# Varying an antibody Fv against an HxlR-type protein

Our target was an HTH hxlR-type domain-containing protein: MGKSNFKSEPGIERQLALQDALDILRGKWKILILRSLYLYGTMRFKDLLEASKNITPKVLSNELQQLELNLLITRTVNNTKPITVSYELTNHAIETLPVIKALIEFGLKHRKKIKDN

We started from this Fv, numbered sequentially along each chain: VH: QVQLQQSGPRLVRPSQTLSLTCAISGDSLNKKRVAWSWIRQSPSRGLEWLGRTYYFADFTNDYAVSVKSRITVNPDTSRNQFTLQLNSVTPEDTALYYCAREALHSTSTDNLVIDYWGQGTLVTVSS VL: QSALTQPASVSGSPGQSITISCTGTSSDVDDNFLVNWYQQHPDKAPKVLLYETSKRASGVSSRFSGSKSGNTASLTISGLQAEDQADYHCSSSSYDEGVVFGGGTKLTVL

Structure prediction before any mutation:
């Protein structure tokens, strides 16, 4: 009864939401992959490998699997000869764009501060 | 075909604000992988990039350090145009002003290319 | 003026090849030094010739080619023609200045 009269506990829900966002987007590559798919649309594994400089195929495959599990991308196996695999953003992934923009803006400020020292 | 149509006054008094408008046809102001920029040209400084606006989540502006304290570039999606405002002008701001489109042509580099230019507007700053 | 240095003028005769240089400094550009080239005829806006140092823009003749060695990019025009007489500008990205242009090169066709 007491908890039903108290609206949500905003500190707890906000803490869990932050942890979810960090868990989903952690690592260097997931955000870079999402940016590439936004800018260029549907991309094959080879295209993502080229766009994500210095990533290994094993790491890229794992990052794509995690993004798919978190409903941020869709993986499509194409009926082509040879078989190709394509990736594209889901509608849910559009919600990540403001986060990516904020990270870019902070990164630019940080690079300027380091270069100036 | 992309076309950039410039308009605005050609004479501005010192200390006032220079204001120019660029109307876009054949493309959209919020198109992915493009930015919309202002560039000027004078005999003493040659071509000089002033700033850009581009859409990623919302509009973002980058400005040249030399004018950053005085410049604003304003996108207007409803009219498909963008404006230059340059405050506190001096005779050294006298130049031929161009609007332009910058575009990414490669997935592996962030090299922007100025692939469309307006015809230019000669703006004279004098008293 | 700018961090990109170009010769003020270059000349050549019809049919010859000429080269215009664009030299940057390592402190003003990132590790991926790439140059764009623009042609500007009198009283006209510039137009892009080359991007990413060596890639030709759509509709640009194969007589125009580009290369790079160290921090110097080169535009080469082969089979020089009268209509090639123009100003030529190079540009690159700068981390803290956006787009940087060279001073420009006036090509005269004799």
């Amino acid at each position: 009864m007491g908890k039903s009269n108290f609206k949500s506990e905003p500190g707890i829900e906000r803490q869990l939401a932050l942890q979810d966002a960090l868990d989903i987007l952690r690592g260097k590559w997931k955000i870079l992959i999402l940016r590439s798919l936004y800018l260029y649309g549907t991309m094959r594994f080879k295209d993502l490998l080229e766009a994500s400089k210095n990533i290994t195929p094993k790491v890229l495959s794992n990052e794509l699997q995690q993004l798919e599990l978190n409903l941020l991308i869709t993986r499509t196996v194409n009926n082509t000869k040879p078989i190709t695999v394509s990736y594209e953003l889901t509608n849910h992934a559009i919600e990540t764009l403001p986060v990516i923009k904020a990270l870019i803006e902070f990164g630019l400020k940080h690079r300027k501060k380091i270069k100036d020292n | 075909q992309v076309q950039l149509q410039q308009s605005g006054p050609r004479l501005v008094r010192p200390s006032q604000t220079l204001s120019l408008t660029c109307a876009i046809s054949g493309d959209s102001l919020n198109k992915k992988r493009v930015a919309w920029s202002w560039i000027r040209q004078s005999p003493s400084r040659g071509l000089e990039w002033l700033g850009r606006t581009y859409y990623f989540a919302d509009f973002t502006n980058d400005y040249a350090v030399s004018v950053k304290s005085r410049i604003t570039v304003n996108p207007d999606t409803s009219r498909n145009q963008f404006t230059l405002q340059l405050n506190s002008v001096t005779p050294e701001d006298t130049a031929l002003y161009y609007c332009a489109r910058e575009a990414l042509h490669s997935t592996s580099t962030d090299n922007l290319v100025i692939d469309y230019w307006g015809q230019g507007t000669l703006v004279t700053v004098s008293s | 003026q700018s961090a990109l240095t170009q010769p003020a003028s270059v000349s050549g005769s019809p049919g010859q090849s000429i080269t215009i240089s664009c030299t940057g400094t390592s402190s003003d550009v990132d590790d991926n030094f790439l140059v764009n080239w623009y042609q500007q005829h009198p009283d006209k806006a510039p137009k892009v010739l080359l991007y990413e140092t060596s890639k030709r823009a759509s509709g640009v003749s194969s007589r125009f080619s580009g290369s790079k060695s160290g921090n110097t990019a080169s535009l080469t025009i082969s089979g020089l023609q009268a209509e090639d007489q123009a100003d030529y500008h190079c540009s690159s990205s700068s981390y803290d200045e956006g787009v940087v242009f060279g001073g420009g090169t006036k090509l005269t066709v004799l």

Every structure and binding effect here was a computed estimate, not a measurement.

## Heavy Thr60Tyr, Leu104Ile and Asp110Ser

We would have expected this first candidate to bind far more weakly than the start. Heavy Thr60 had hydrogen-bonded to target Lys101, heavy Asp110 had formed a salt bridge with target Arg35, and heavy Leu104 had grazed target Tyr40. No reliable pose emerged, but disturbing those polar contacts plausibly hurt.

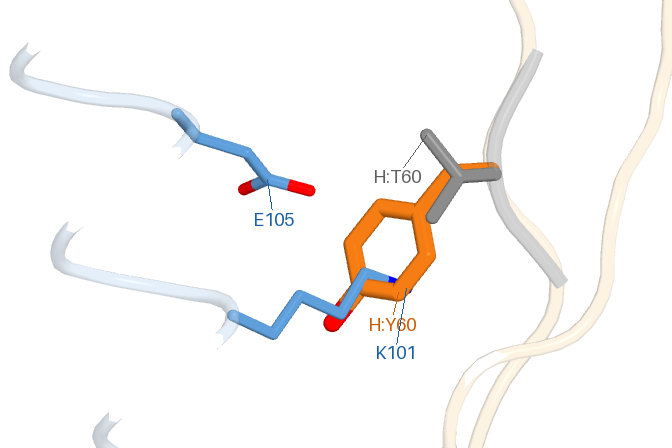
Heavy Thr60Tyr is overlaid on the earlier pose near target Lys101 and Glu105, with the old side chain gray, the new orange and target residues blue. Each close-up shows one of several predicted models, with close polar atoms joined by dashes; the text follows the consensus of the predictions, so the two can differ.

## Heavy Phe56His, Thr60Val and Leu104His

With these mutations, predicted binding fell sharply relative to the start. Heavy Phe56 had nestled against target Tyr38, Leu97, Ile100 and Lys101. The new pose was uncertain, but histidine may have been too polar for that patch, and valine lacked threonine's hydrogen-bonding hydroxyl.

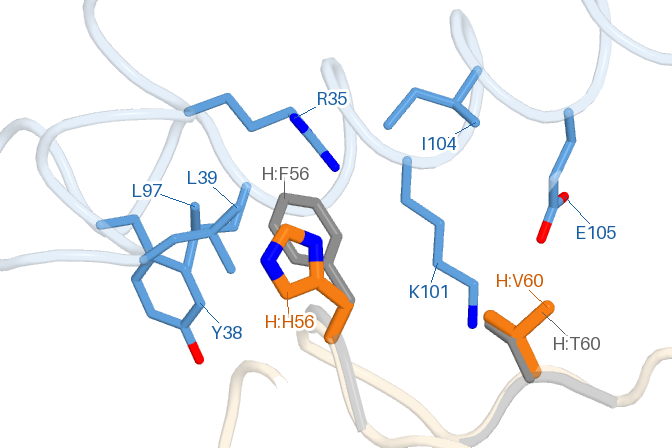
Heavy Phe56His and Thr60Val are overlaid on the earlier pose near target Tyr38, Leu97 and Lys101.

## Heavy Lys32Ile and Phe56Trp

This candidate's computed affinity was far lower than the start's, and its placement was unclear. Isoleucine could not reproduce heavy Lys32's hydrogen bond to the backbone of target Tyr38, and tryptophan may have been too large for the space heavy Phe56 filled.

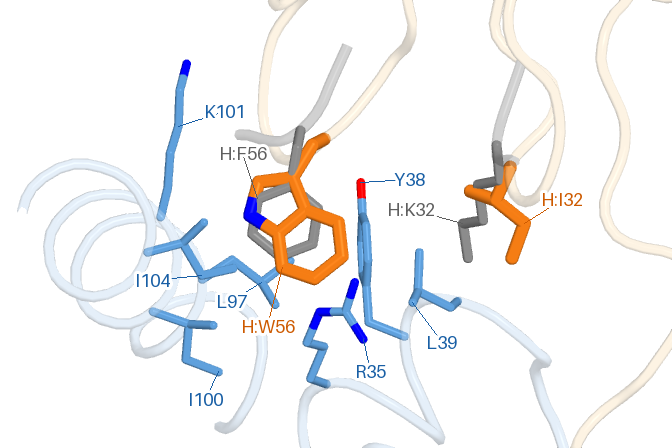
Heavy Phe56Trp and Lys32Ile appear with target Tyr38, Leu97 and Ile100.

## Light Ser27Thr and Tyr95Phe

This pair likely made a poorer binder than the start. Light Ser27 had made no lasting contact, while light Tyr95 had only brushed target Leu108 and Arg111. Without a dependable new pose, the contacts did not explain the loss.

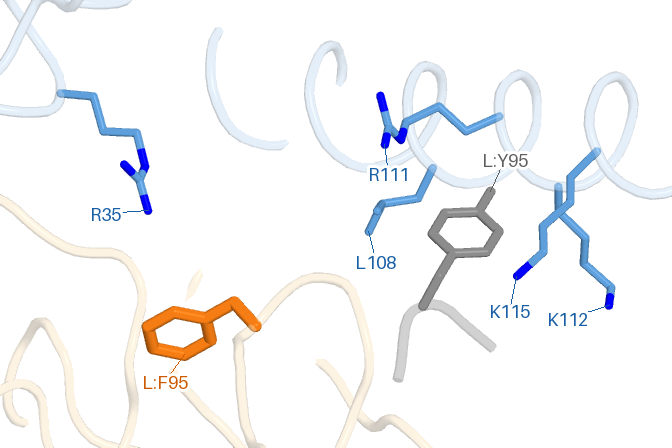
Light Tyr95Phe is overlaid on the earlier pose near target Leu108 and Arg111.

## Heavy Asp58Leu, Thr107Leu and Ser108Glu

With these applied, binding was presumably much reduced. The pose was unresolved, but leucine could not keep heavy Asp58's salt bridge to target Lys101. Heavy Thr107 had rested on target Tyr40, and heavy Ser108 had skimmed target Glu50 and Lys53. The lost bridge was one plausible cause.

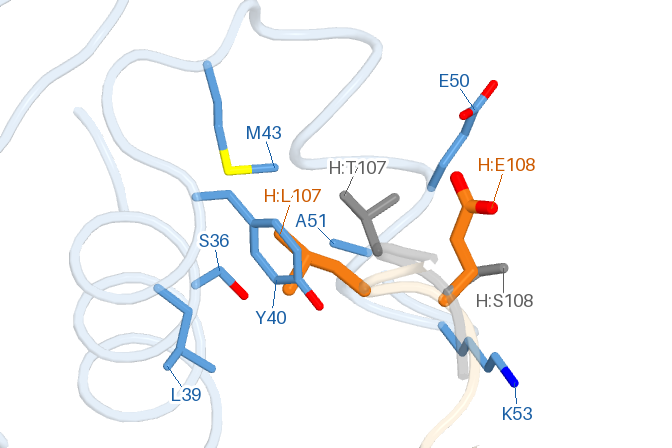
Heavy Thr107Leu and Ser108Glu are overlaid on the earlier pose near target Tyr40, Glu50 and Lys53.

## Heavy Lys32Arg, Arg33Asn and Ala57Leu

Carrying these, the Fv was predicted to bind better than the start, and it became the running best. Heavy Arg32 kept the hydrogen bond to target Tyr38's backbone and also reached target Leu39. Heavy Leu57 lay against target Leu97 and Pro98, as alanine had, while its backbone gained a hydrogen bond to target Tyr38.

In exchange, heavy Asn33 touched only target Tyr40, losing arginine's bond to target Leu39, and heavy Phe56 left target Leu97 and Ile100. Leucine's larger nonpolar surface may have helped offset those losses.

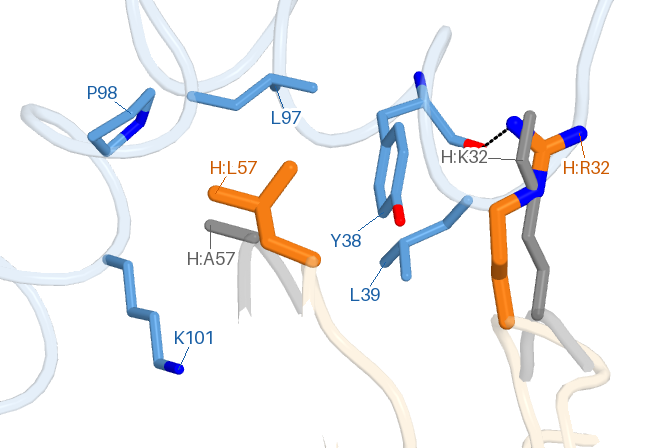
Heavy Ala57Leu and Lys32Arg appear with target Tyr38, Leu39, Leu97 and Pro98.

## Heavy Asn33Gly and Tyr55Arg

We would have expected far weaker binding here than from the running best. Heavy Asn33 had leaned on target Tyr40, and heavy Tyr55 had just reached target Tyr38. No trustworthy pose emerged; perhaps flexible glycine or the lost aromatic ring unsettled the loops.

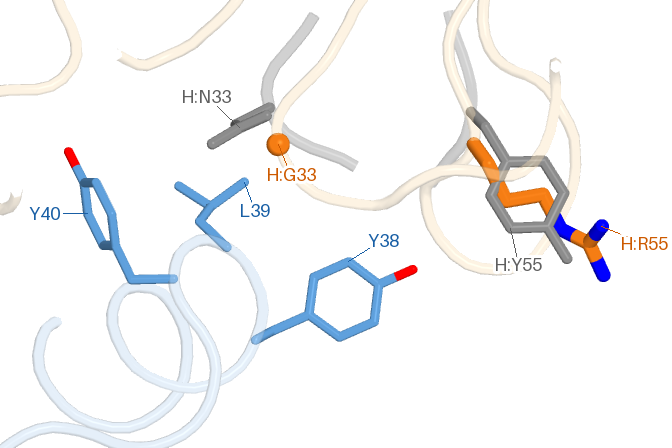
Heavy Asn33Gly and Tyr55Arg appear with target Tyr38 and Tyr40.

## Heavy Phe59Leu and Thr107Ile

Once these were made, expected binding decreased relative to the running best. Neither residue at heavy 59 held a steady contact. Heavy Ile107 kept threonine's contacts with target Tyr40 and Ala51 and added target Asp47 and Glu50, while heavy Arg32 lost target Leu39. A greasy side chain beside acidic groups may have been a poor trade.

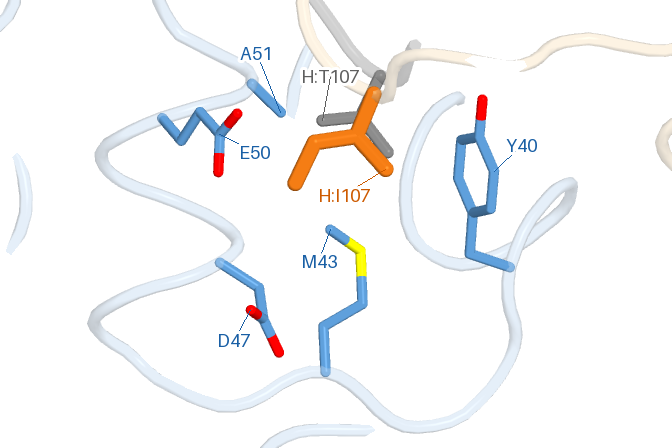
Heavy Thr107Ile appears with target Tyr40, Asp47 and Glu50.

## Heavy Arg32Val and Thr107Lys

Modelled affinity came out far below the running best's. Heavy Lys107 traded contact with target Ala51 for a salt bridge to target Asp47, and the light chain gained bridges too. However, heavy Val32 lost the hydrogen bond to target Tyr38, and the backbones of heavy Phe56 and Leu57 lost their bonds to the target. New charge pairs apparently could not compensate.

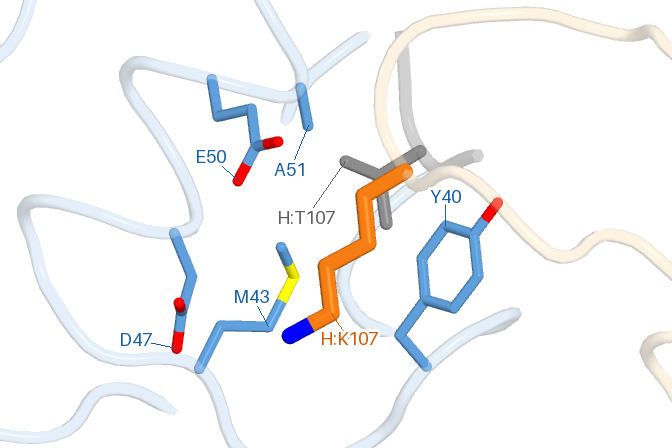
Heavy Thr107Lys appears with target Tyr40 and Asp47.

## Heavy Arg32Tyr and Ser108Arg

This was likely a much poorer binder than the running best, with no settled pose. Heavy Ser108 had only grazed target Glu50 and Ala51. Arginine might have crowded that spot, or rigid tyrosine might have missed heavy Arg32's bond to target Tyr38.

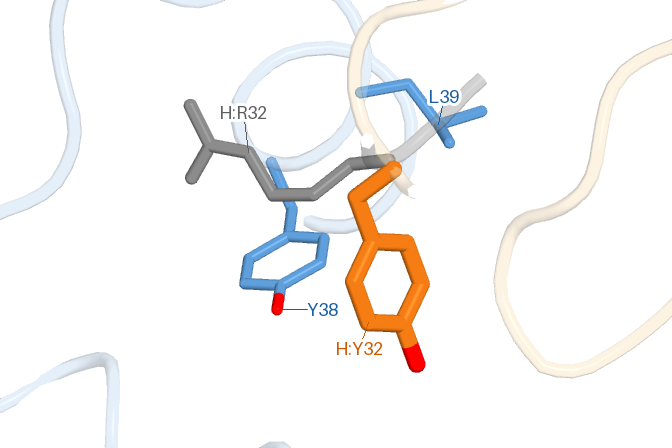
Heavy Arg32Tyr appears with target Tyr38 and Leu39.

## Light Ser93Asn and Tyr95Phe

With this pair, binding was presumably enhanced, and both were carried forward. Light Tyr95 had contacted target Leu108 alone; phenylalanine also lay against target Arg111, Lys112 and Lys115, whose long hydrocarbon stems could suit a nonpolar ring. Light Asp96 gained a salt bridge to target Lys115.

Neither residue at light 93 made a lasting contact. Yet light Tyr95Phe had fared worse alongside Ser27Thr, so its partner mutation or the altered heavy chain probably mattered.

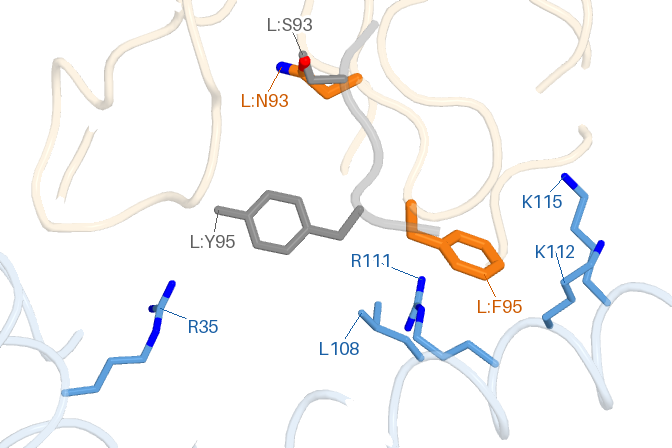
Light Tyr95Phe and Ser93Asn appear with target Leu108, Arg111, Lys112 and Lys115.

## Heavy Asn33Trp and Thr107Leu, with light Asp96Tyr

Carrying these, the Fv was predicted to bind far worse than the new running best, and could not be placed reliably. Tyrosine removed the charge pairing light Asp96 with target Lys112 and Lys115. Heavy Asn33 and Thr107 had both touched target Tyr40, where their replacements may have fitted poorly.

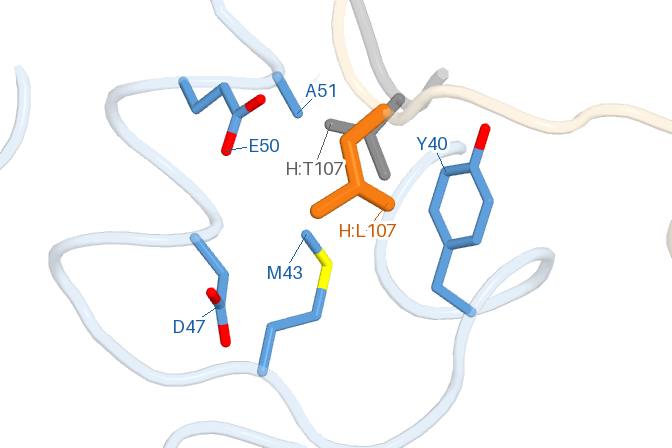
Heavy Thr107Leu appears with target Tyr40, Met43 and Ala51.

## Heavy Arg32Lys and Asn33Arg

We would have expected this candidate to bind about as tightly as the running best, which stayed in place. Heavy Lys32 matched arginine's contacts, and heavy Arg33 regained the bond to target Leu39's backbone. Heavy Phe56 recovered target Leu97 and Ile100, while heavy Leu57 lost its bond to target Tyr38.

Restoring both starting residues cost little, which suggested that heavy Ala57Leu had driven the earlier heavy-chain gain.

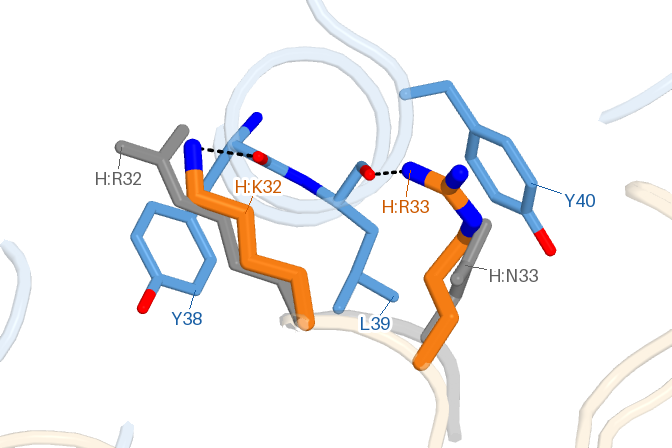
Heavy Arg32Lys and Asn33Arg appear with target Tyr38, Leu39 and Tyr40.

## Heavy Lys31Ala and Asn33Arg

With these in place, expected binding increased, giving a new running best. Where asparagine had touched only target Tyr40, heavy Arg33 again added the bond to target Leu39, and heavy Phe56 and Leu57 changed contacts as before.

The previous candidate had also carried heavy Arg33, so the difference presumably lay in removing heavy Lys31 or keeping heavy Arg32. Heavy 31 had no stable contact before or after, though shedding a positive charge might have suited this lysine-rich site.

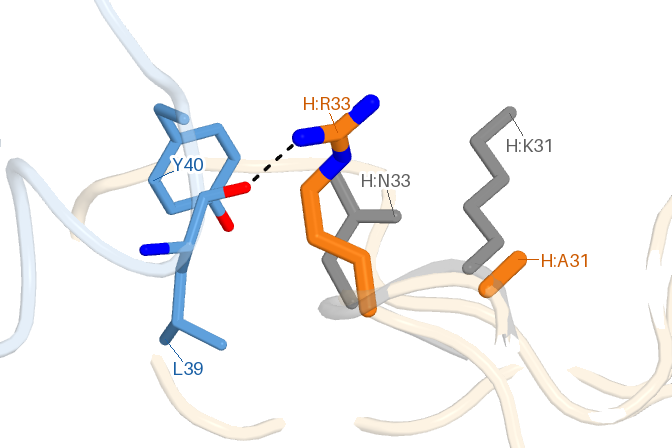
Heavy Asn33Arg and Lys31Ala appear with target Leu39 and Tyr40.

## Heavy Arg33Lys, Phe56His and Leu57Gly

Computed affinity was far lower than the running best's, and the pose was uncertain. Histidine and glycine removed much of the nonpolar surface that had covered target Leu97, Pro98 and Ile100, a likely cause. Lysine may also have missed heavy Arg33's bond to target Leu39.

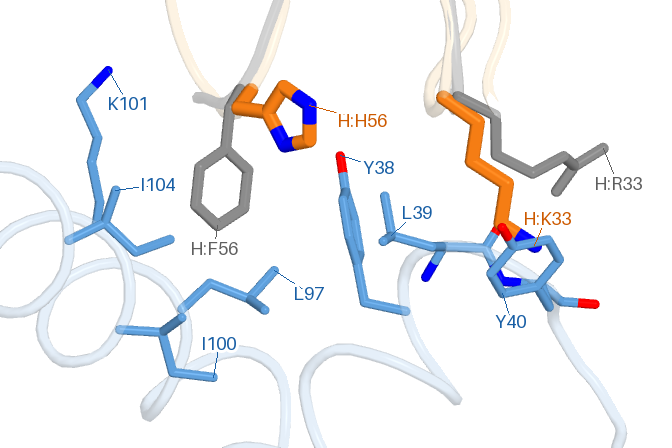
Heavy Phe56His and Arg33Lys are overlaid on the earlier pose near target Tyr38, Leu39, Leu97 and Ile100.

## The overall best and what the predictions favored

The best candidate carried heavy Lys31Ala, Lys32Arg and Ala57Leu with light Ser93Asn and Tyr95Phe. It was predicted to bind far better than the start, through a confidently modelled interface.

Its sequence was: VH: QVQLQQSGPRLVRPSQTLSLTCAISGDSLNARRVAWSWIRQSPSRGLEWLGRTYYFLDFTNDYAVSVKSRITVNPDTSRNQFTLQLNSVTPEDTALYYCAREALHSTSTDNLVIDYWGQGTLVTVSS VL: QSALTQPASVSGSPGQSITISCTGTSSDVDDNFLVNWYQQHPDKAPKVLLYETSKRASGVSSRFSGSKSGNTASLTISGLQAEDQADYHCSSNSFDEGVVFGGGTKLTVL

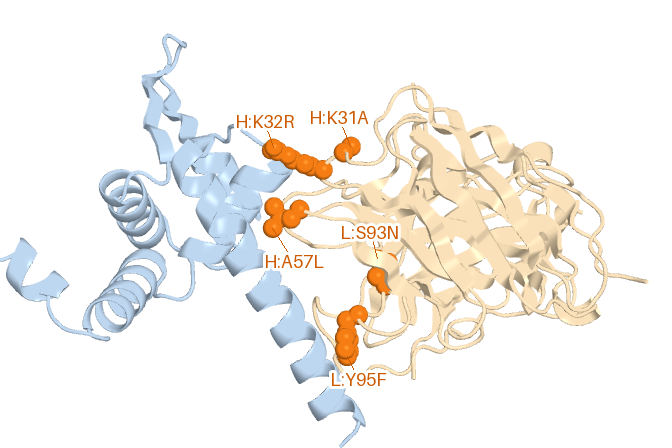
The final complex is shown with the target pale blue, the binder pale orange and side chains differing from the start as orange spheres.

So what did this target want? The predictions favored long hydrogen-bond donors at heavy 32 and 33, reaching the backbone of target Tyr38 and Leu39, although asparagine was tolerated at heavy 33. They favored nonpolar heavy Phe56 and Leu57 over the patch around target Leu97, and small polar heavy Ser106 and Thr107 beside target Tyr40.

The target's basic residues were best met by acidic or polar partners: heavy Asp58 and Thr60 for target Lys101, heavy Asp110 for target Arg35, and light Asp96 for target Lys112 and Lys115, with light Phe95 lying alongside.

The predictions disfavored candidates that removed those aspartates, replaced heavy Phe56 or Thr60, enlarged heavy Thr107, or put branched or aromatic residues at heavy 32. Because mutations always came in groups, each of these preferences remained an inference.